Scientist: The target is the FAD assembly factor SdhE from Sphingobium: MDQDQRLKRLEFRAWHRGTREADYLMGGFFDAHAPRWGEAEIAWFERLLEEDDVDIMAWAMDMQPVPQAFDGPLMQAMQVLDYVPLPGSPESRKH

The starting nanobody, numbered sequentially along its chain, is: DVQLVESGGGLVQPGGSLRLSCAASESILSGLFLAWYRQGPGEQRELVAVILITGLPLYADSVKGRFTISRDNAKNMVYLLMSNLRPEDTAVYYCNRIRTSPWGQGTQVTVSS

Here is the predicted structure of the unmutated complex.
Amino acid sequence: MDQDQRLKRLEFRAWHRGTREADYLMGGFFDAHAPRWGEAEIAWFERLLEEDDVDIMAWAMDMQPVPQAFDGPLMQAMQVLDYVPLPGSPESRKH
Amino acid sequence: DVQLVESGGGLVQPGGSLRLSCAASESILSGLFLAWYRQGPGEQRELVAVILITGLPLYADSVKGRFTISRDNAKNMVYLLMSNLRPEDTAVYYCNRIRTSPWGQGTQVTVSS
Repeated sequence: MDQDQRLKRLEFRAWHRGTREADYLMGGFFDAHAPRWGEAEIAWFERLLEEDDVDIMAWAMDMQPVPQAFDGPLMQAMQVLDYVPLPGSPESRKH
Repeated sequence: DVQLVESGGGLVQPGGSLRLSCAASESILSGLFLAWYRQGPGEQRELVAVILITGLPLYADSVKGRFTISRDNAKNMVYLLMSNLRPEDTAVYYCNRIRTSPWGQGTQVTVSS
């Protein structure tokens, strides 16, 4: 699977988590950061999205310790939370 | 825009309980990431609990098992039930959405014998 196909799959996975907040956090992060990703970042996010959404959100909101496997610059960027869409504004990237 | 006003703080003994209330000026049905924060003396403000639009709660490790966040959409209220309180829970507690300004005045909780 080439990187373009992996990115399309990641976009879908990030925006279809099953709760509005999880979609907005993970999908918003993908939209804001993925255009600058190479292999390491793509692989990191592929691994992250295999985890439970409750855990991912607790790490991203700095409510629970980040596992060593996910600690690093991408998690630090995820913890900024500036990419989460505002409530009530339809996201143009609707699925 | 929705205004969120905190109340219900006070002085309580260790091991005691207290329920904080957060009153919204408008409907919270579209309110995502509704949350309680706290700031202790000389500390940075920290996220304590989040309640998702579905009612699913998330908690900081320091309060898990002792605090319960809930929402009452009909009354436009968010609550924080604090049980088994400890001196380190002493703080000003704020209700807000994640990453949203401005902050309200908060409500002081003091846990002291």

Colleague: All structures and binding changes here are computed predictions, not measurements.

Scientist: Would the V50Y+T54Q+L58W variant be a stronger or a weaker candidate for binding?

Colleague: Far weaker, the prediction says, so the starting design remains our template. Binder V50 and L58 in CDR2 lie against target M63, and L58 also meets target V54, while binder T54 only grazes target T19. The aromatic rings may be too bulky for that hydrophobic patch, but the variant has no reliable pose to confirm it.

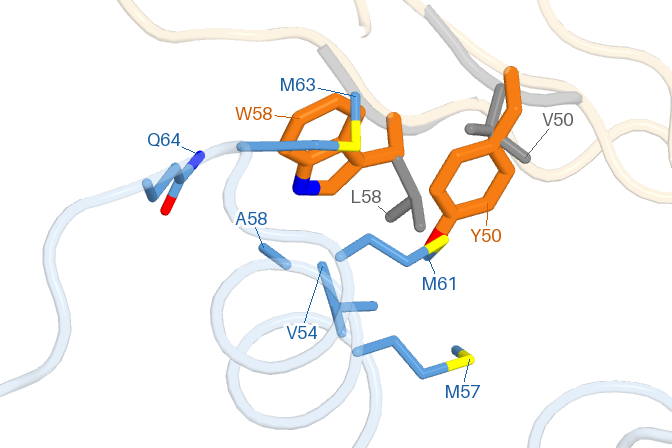
L58W and V50Y are overlaid on the template's pose near target V54, M61 and M63, with old side chains gray, new ones orange and target residues blue. Here and below, any dashes link polar atoms that lie close in one sampled model; the text counts only contacts that most of the models share.

Scientist: What does L52P+I53V+L58A do to affinity?

Colleague: It sharply lowers predicted affinity. In the template, L52 and I53 sit against target E21, with I53's backbone hydrogen bonding to it. No convincing complex emerges for the variant; proline might distort CDR2, and alanine would offer target M63 less surface.

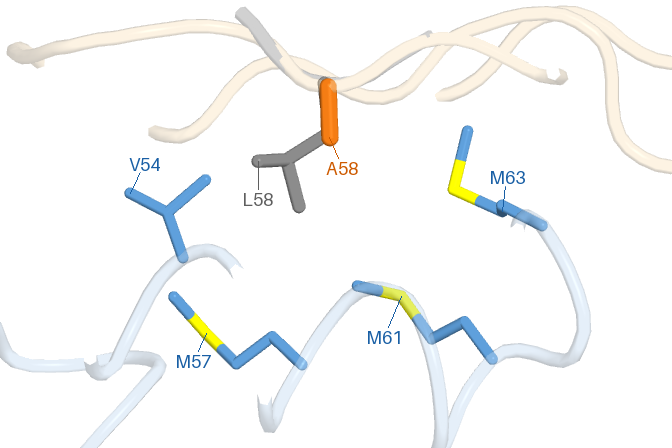
L58A is overlaid on the template's pose near target V54 and M63.

Scientist: Should L52T be avoided?

Colleague: No, it boosts predicted binding and becomes the template. Leucine simply rests against target E21, whereas threonine also hydrogen bonds to it. A hydroxyl probably suits that carboxylate better, even though the backbones of binder F33 and I53 lose their bonds to it. Binder F33 and V50 also gain contact with target M57 and M61, respectively.

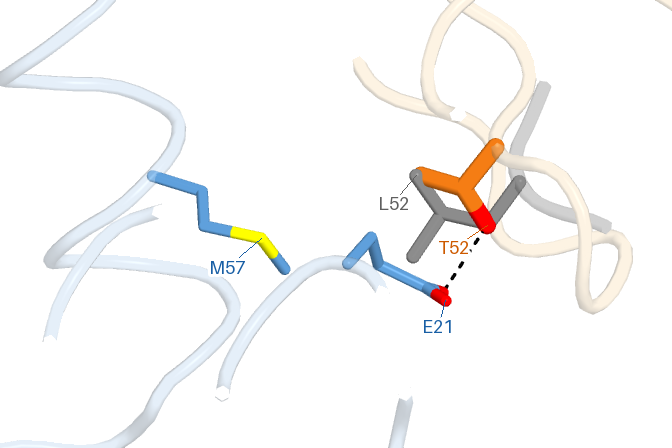
L52T is shown beside target E21 and M57.

Scientist: Does L32F+V50T+T54N hurt or help binding?

Colleague: It hurts modelled binding badly. Binder F32 and T50 keep their predecessors' partners, but N54 loses the hydrogen bond that T54 now makes to target E21. Binder T52 loses its bond to E21 too, as does binder D61 to target Q64. These polar losses may outweigh the new backbone bonds to target R20 and E21.

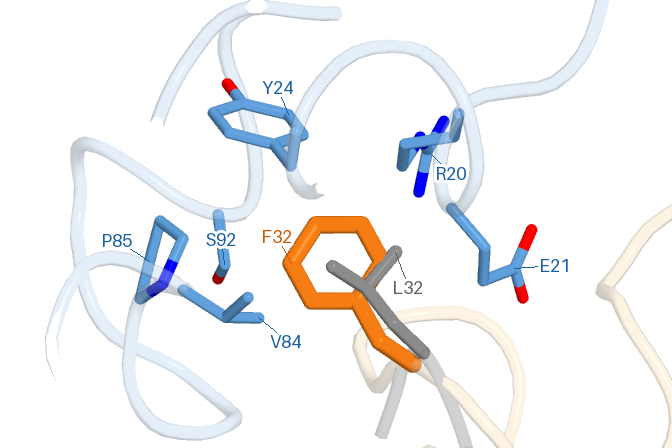
L32F is shown among target R20, E21, Y24 and P85.

Scientist: Would Y59W+I98S+R99M make a stronger or a weaker candidate?

Colleague: A much weaker one in the prediction, with no dependable pose. The template's Y59 bonds through its backbone to target Q64, and its R99 in CDR3 bonds to the backbone of target V80. Methionine cannot replace arginine's hydrogen bond donors, which is one possible cause.

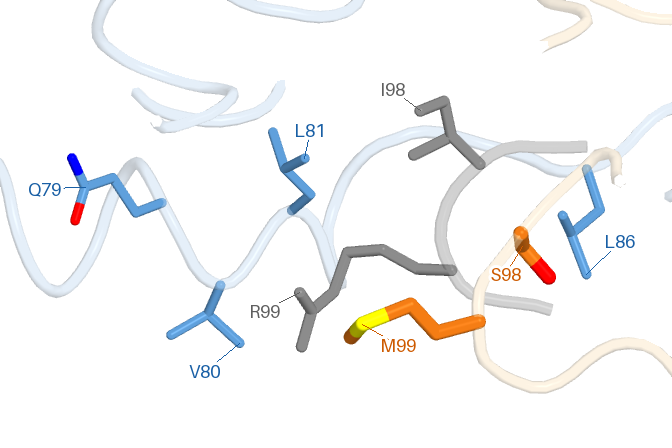
R99M and I98S are overlaid on the template's pose near target V80 and L81.

Scientist: How does I53Q+R99L+T100M affect affinity?

Colleague: Computed affinity falls steeply. Binder I53 normally lies against target R20, and T100 just brushes target L86. The variant cannot be placed reliably, so the loss of binder R99's hydrogen bond is again only a suspect.

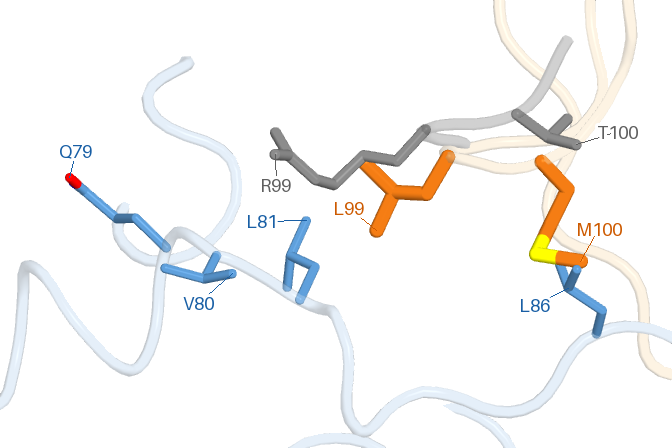
R99L and T100M are overlaid on the template's pose near target V80, L81 and L86.

Scientist: Should I53L be avoided?

Colleague: Not necessarily; it is predicted to be neutral, so the template stays. Both hydrophobic isomers rest against target R20. Binder T54 adds contact with target T19 and a backbone bond to E21, without evident benefit.

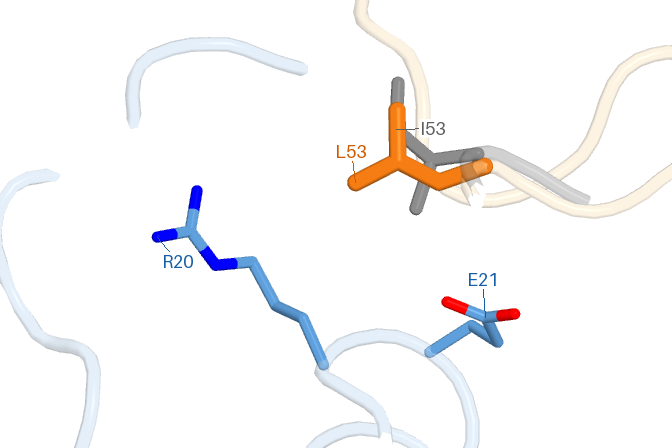
I53L is shown beside target R20 and E21.

Scientist: Say whether S30G+I53L+I98P hurts or helps.

Colleague: It hurts predicted binding. Binder F33 loses contact with target L25, and binder D61 loses a backbone bond to target M63. Since I53L alone is neutral, suspicion falls on glycine or proline. Both replace residues with little target contact, so they may act through loop shape.

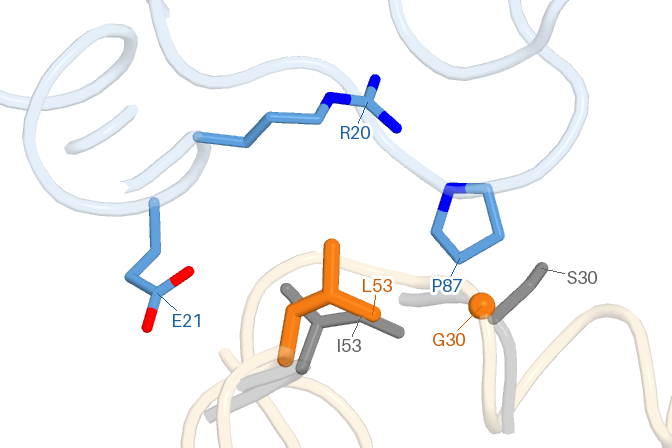
I53L and S30G are shown with target R20, E21 and P87.

Scientist: Would S30D+G31A+T54S be stronger or weaker?

Colleague: Stronger, by the prediction, and all three mutations join the template. Binder D30 and A31 in CDR1 now settle against target P87, which the old residues only skim, while binder S54 preserves the hydrogen bond to target E21. The closer fit at the proline may explain the gain, though no mutation is isolated.

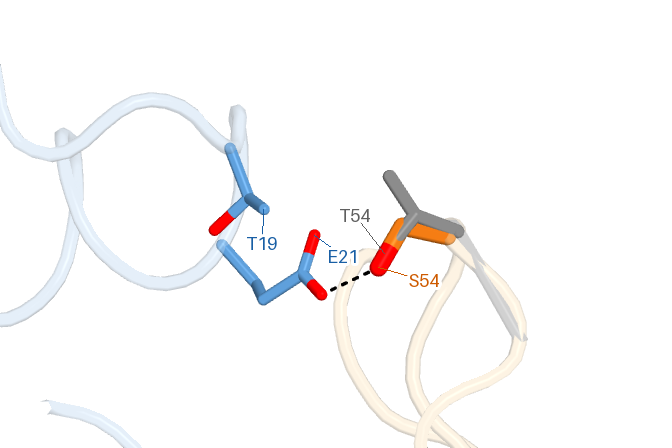
T54S is shown beside target T19 and E21.

Scientist: What does I53L do to affinity on this template?

Colleague: Nothing meaningful; predicted affinity holds steady, and isoleucine stays. Leucine again meets target R20, while binder R99 trades a backbone partner, target V80, for V84.

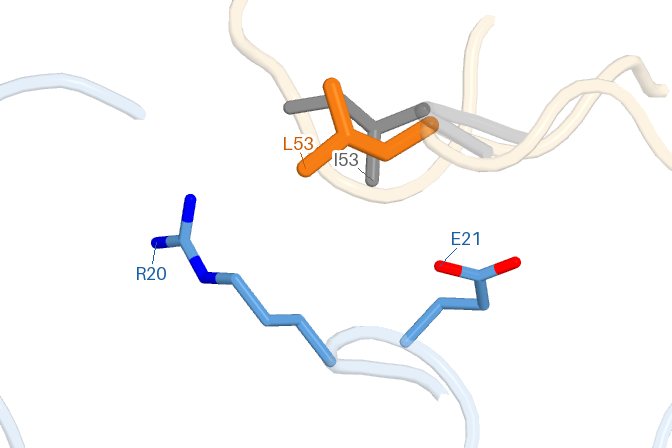
I53L is shown with target R20 and E21.

Scientist: Should D30S+I53L+S101G be avoided?

Colleague: Not necessarily; it computes as neutral and is not carried forward. Binder S30 gives up target P87, L53 keeps target R20, and binder position 101 has no lasting contact either way. The aspartate therefore looks dispensable.

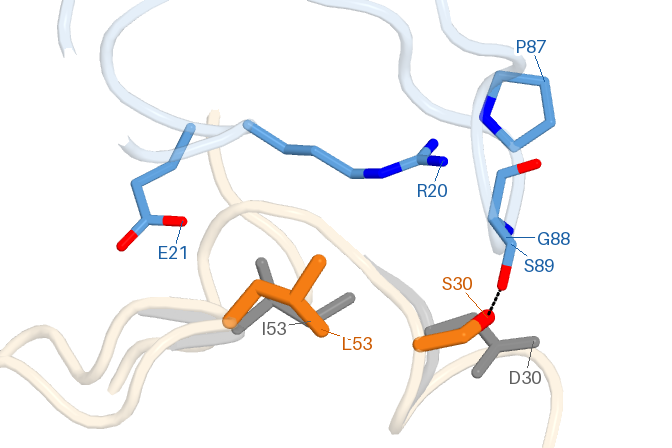
D30S and I53L are shown with target R20, P87, G88 and S89.

Scientist: Does A31S+I53L+S101G hurt or help?

Colleague: Neither, in the prediction, so the template is unchanged. Binder S31 lies against target P87 as alanine does, suggesting that either small side chain fits.

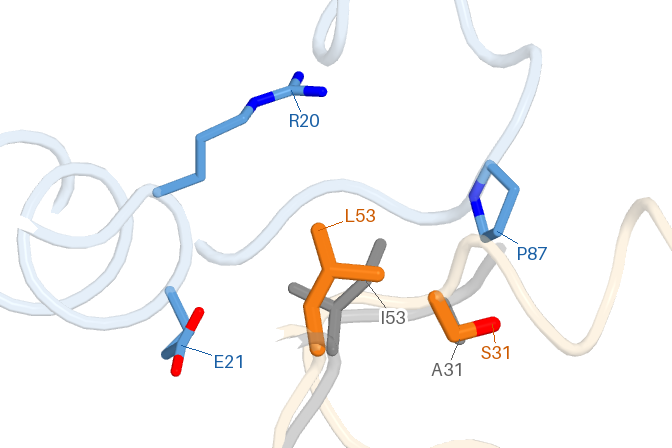
I53L and A31S are shown with target R20, E21 and P87.

Scientist: Would L32G+I53M+S54R be a stronger or a weaker candidate?

Colleague: It is expected to be far weaker, and no trustworthy pose results. Glycine removes the binder leucine nestled among target R20, E21, Y24 and P85. Arginine could attract target E21, but may be too long to stand in for serine's hydrogen bond there.

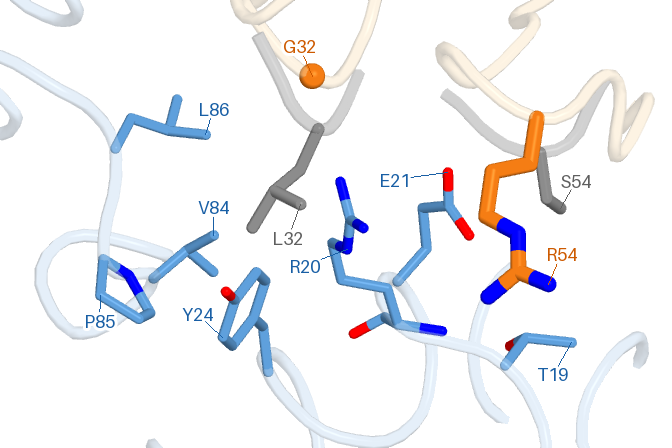
L32G and S54R are overlaid on the template's pose near target R20, E21, Y24 and P85.

Scientist: What does F33Y+R97T+I98L do to affinity?

Colleague: Modelled affinity stays about level, and the template stands. Binder Y33 bonds to the backbone of target E21 but leaves target L25. Binder T97 meets target P87 and L98 reaches target M61, while binder L32 loses target E21. The gains and losses may cancel.

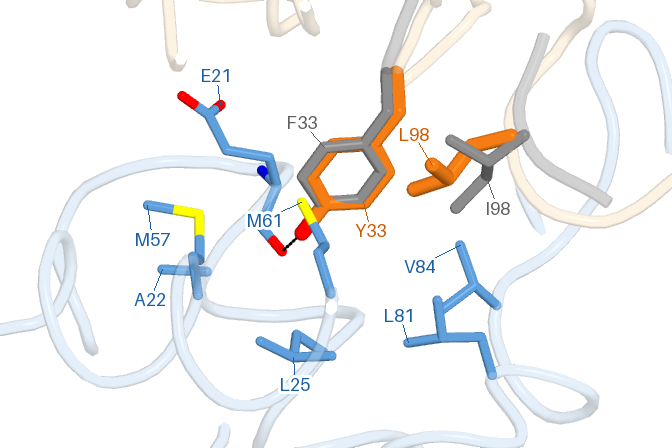
F33Y and I98L are shown with target E21, L25, M61 and L81.

Scientist: Should L58G be avoided?

Colleague: Yes, predicted binding drops greatly. Binder L58 presses against target M57 and M63, whereas glycine scarcely reaches M63. Binder R99 also loses its bond to target V80. This single mutation shows that the leucine matters, probably by covering the hydrophobic methionines, though glycine may also loosen the backbone.

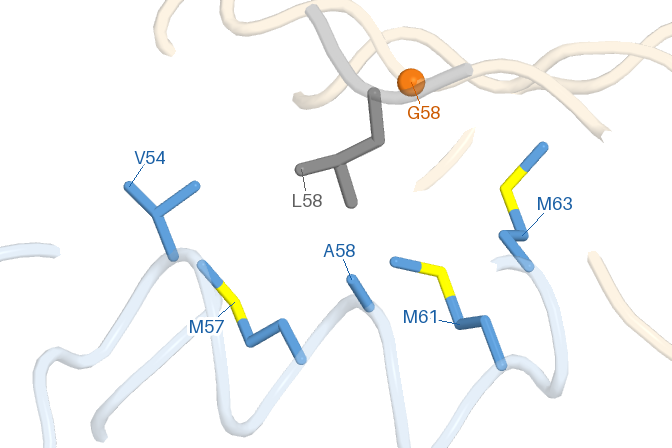
L58G is shown beside target V54, M57 and M63.

Scientist: Say whether F33L+I53P+R99F hurts or helps.

Colleague: It severely hurts computed binding, leaving no credible pose. The template's F33 spans target E21, L25, M57, M61 and V84, and its R99 bonds to the backbones of target V80 and L81. Losing that ring, losing those bonds or constraining CDR2 with proline could each contribute.

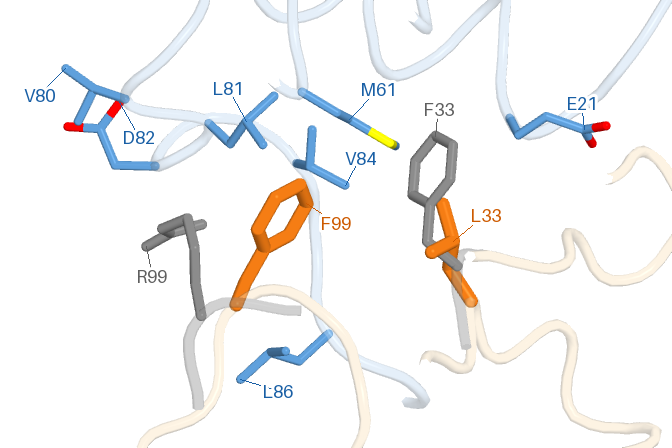
R99F and F33L are overlaid on the template's pose near target E21, M61, V80 and L81.

Scientist: Would L56T+I98F+T100A be stronger or weaker?

Colleague: Stronger, the prediction suggests, and it becomes the template. Where binder I98 meets only target L81, F98 spans target M61, L81 and L86. Binder position 100 moves from target L86 to P87, and binder T56 largely lets go of target V54. The larger ring plausibly fills a hydrophobic space, but this trial cannot separate the three mutations.

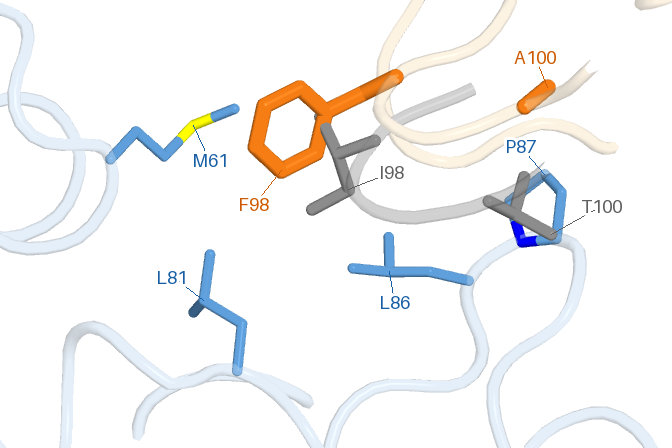
I98F and T100A are shown with target M61, L81, L86 and P87.

Scientist: Which design is best overall?

Colleague: That one, which is predicted to bind far better than the start. It carries S30D+G31A+L52T+T54S+L56T+I98F+T100A: DVQLVESGGGLVQPGGSLRLSCAASESILDALFLAWYRQGPGEQRELVAVITISGTPLYADSVKGRFTISRDNAKNMVYLLMSNLRPEDTAVYYCNRFRASPWGQGTQVTVSS

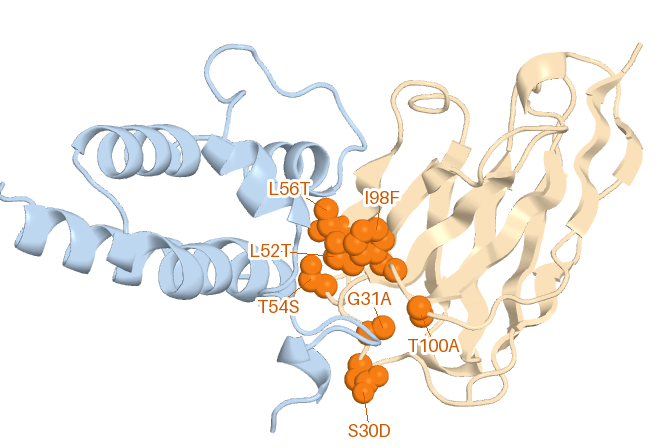
The final complex shows the target pale blue and the binder pale orange, with side chains that differ from the start as orange spheres.

Scientist: What does this target want from a binder?

Colleague: The predictions favor small hydroxyl side chains at binder positions 52 and 54, bonding to target E21. Around them they favor hydrophobic cover: binder L32 by target Y24 and P85, an aromatic at 33 by target M61, L58 over target M63, and F98 between target M61, L81 and L86. Binder R99 supplies hydrogen bonds to the target backbone around V80, and binder Y59 and D61 bond to target Q64. The evidence is cleanest for binder T52 and L58; the rest is inferred from contacts and combined mutations.

Binder positions 30, 31, 53 and 101 appear to tolerate modest changes. The predictions argue against stripping binder L58 and, less directly, against removing the binder's L32 or R99 side chains, enlarging position 54, crowding 50 and 58 with aromatics, or putting proline at 52, 53 or 98.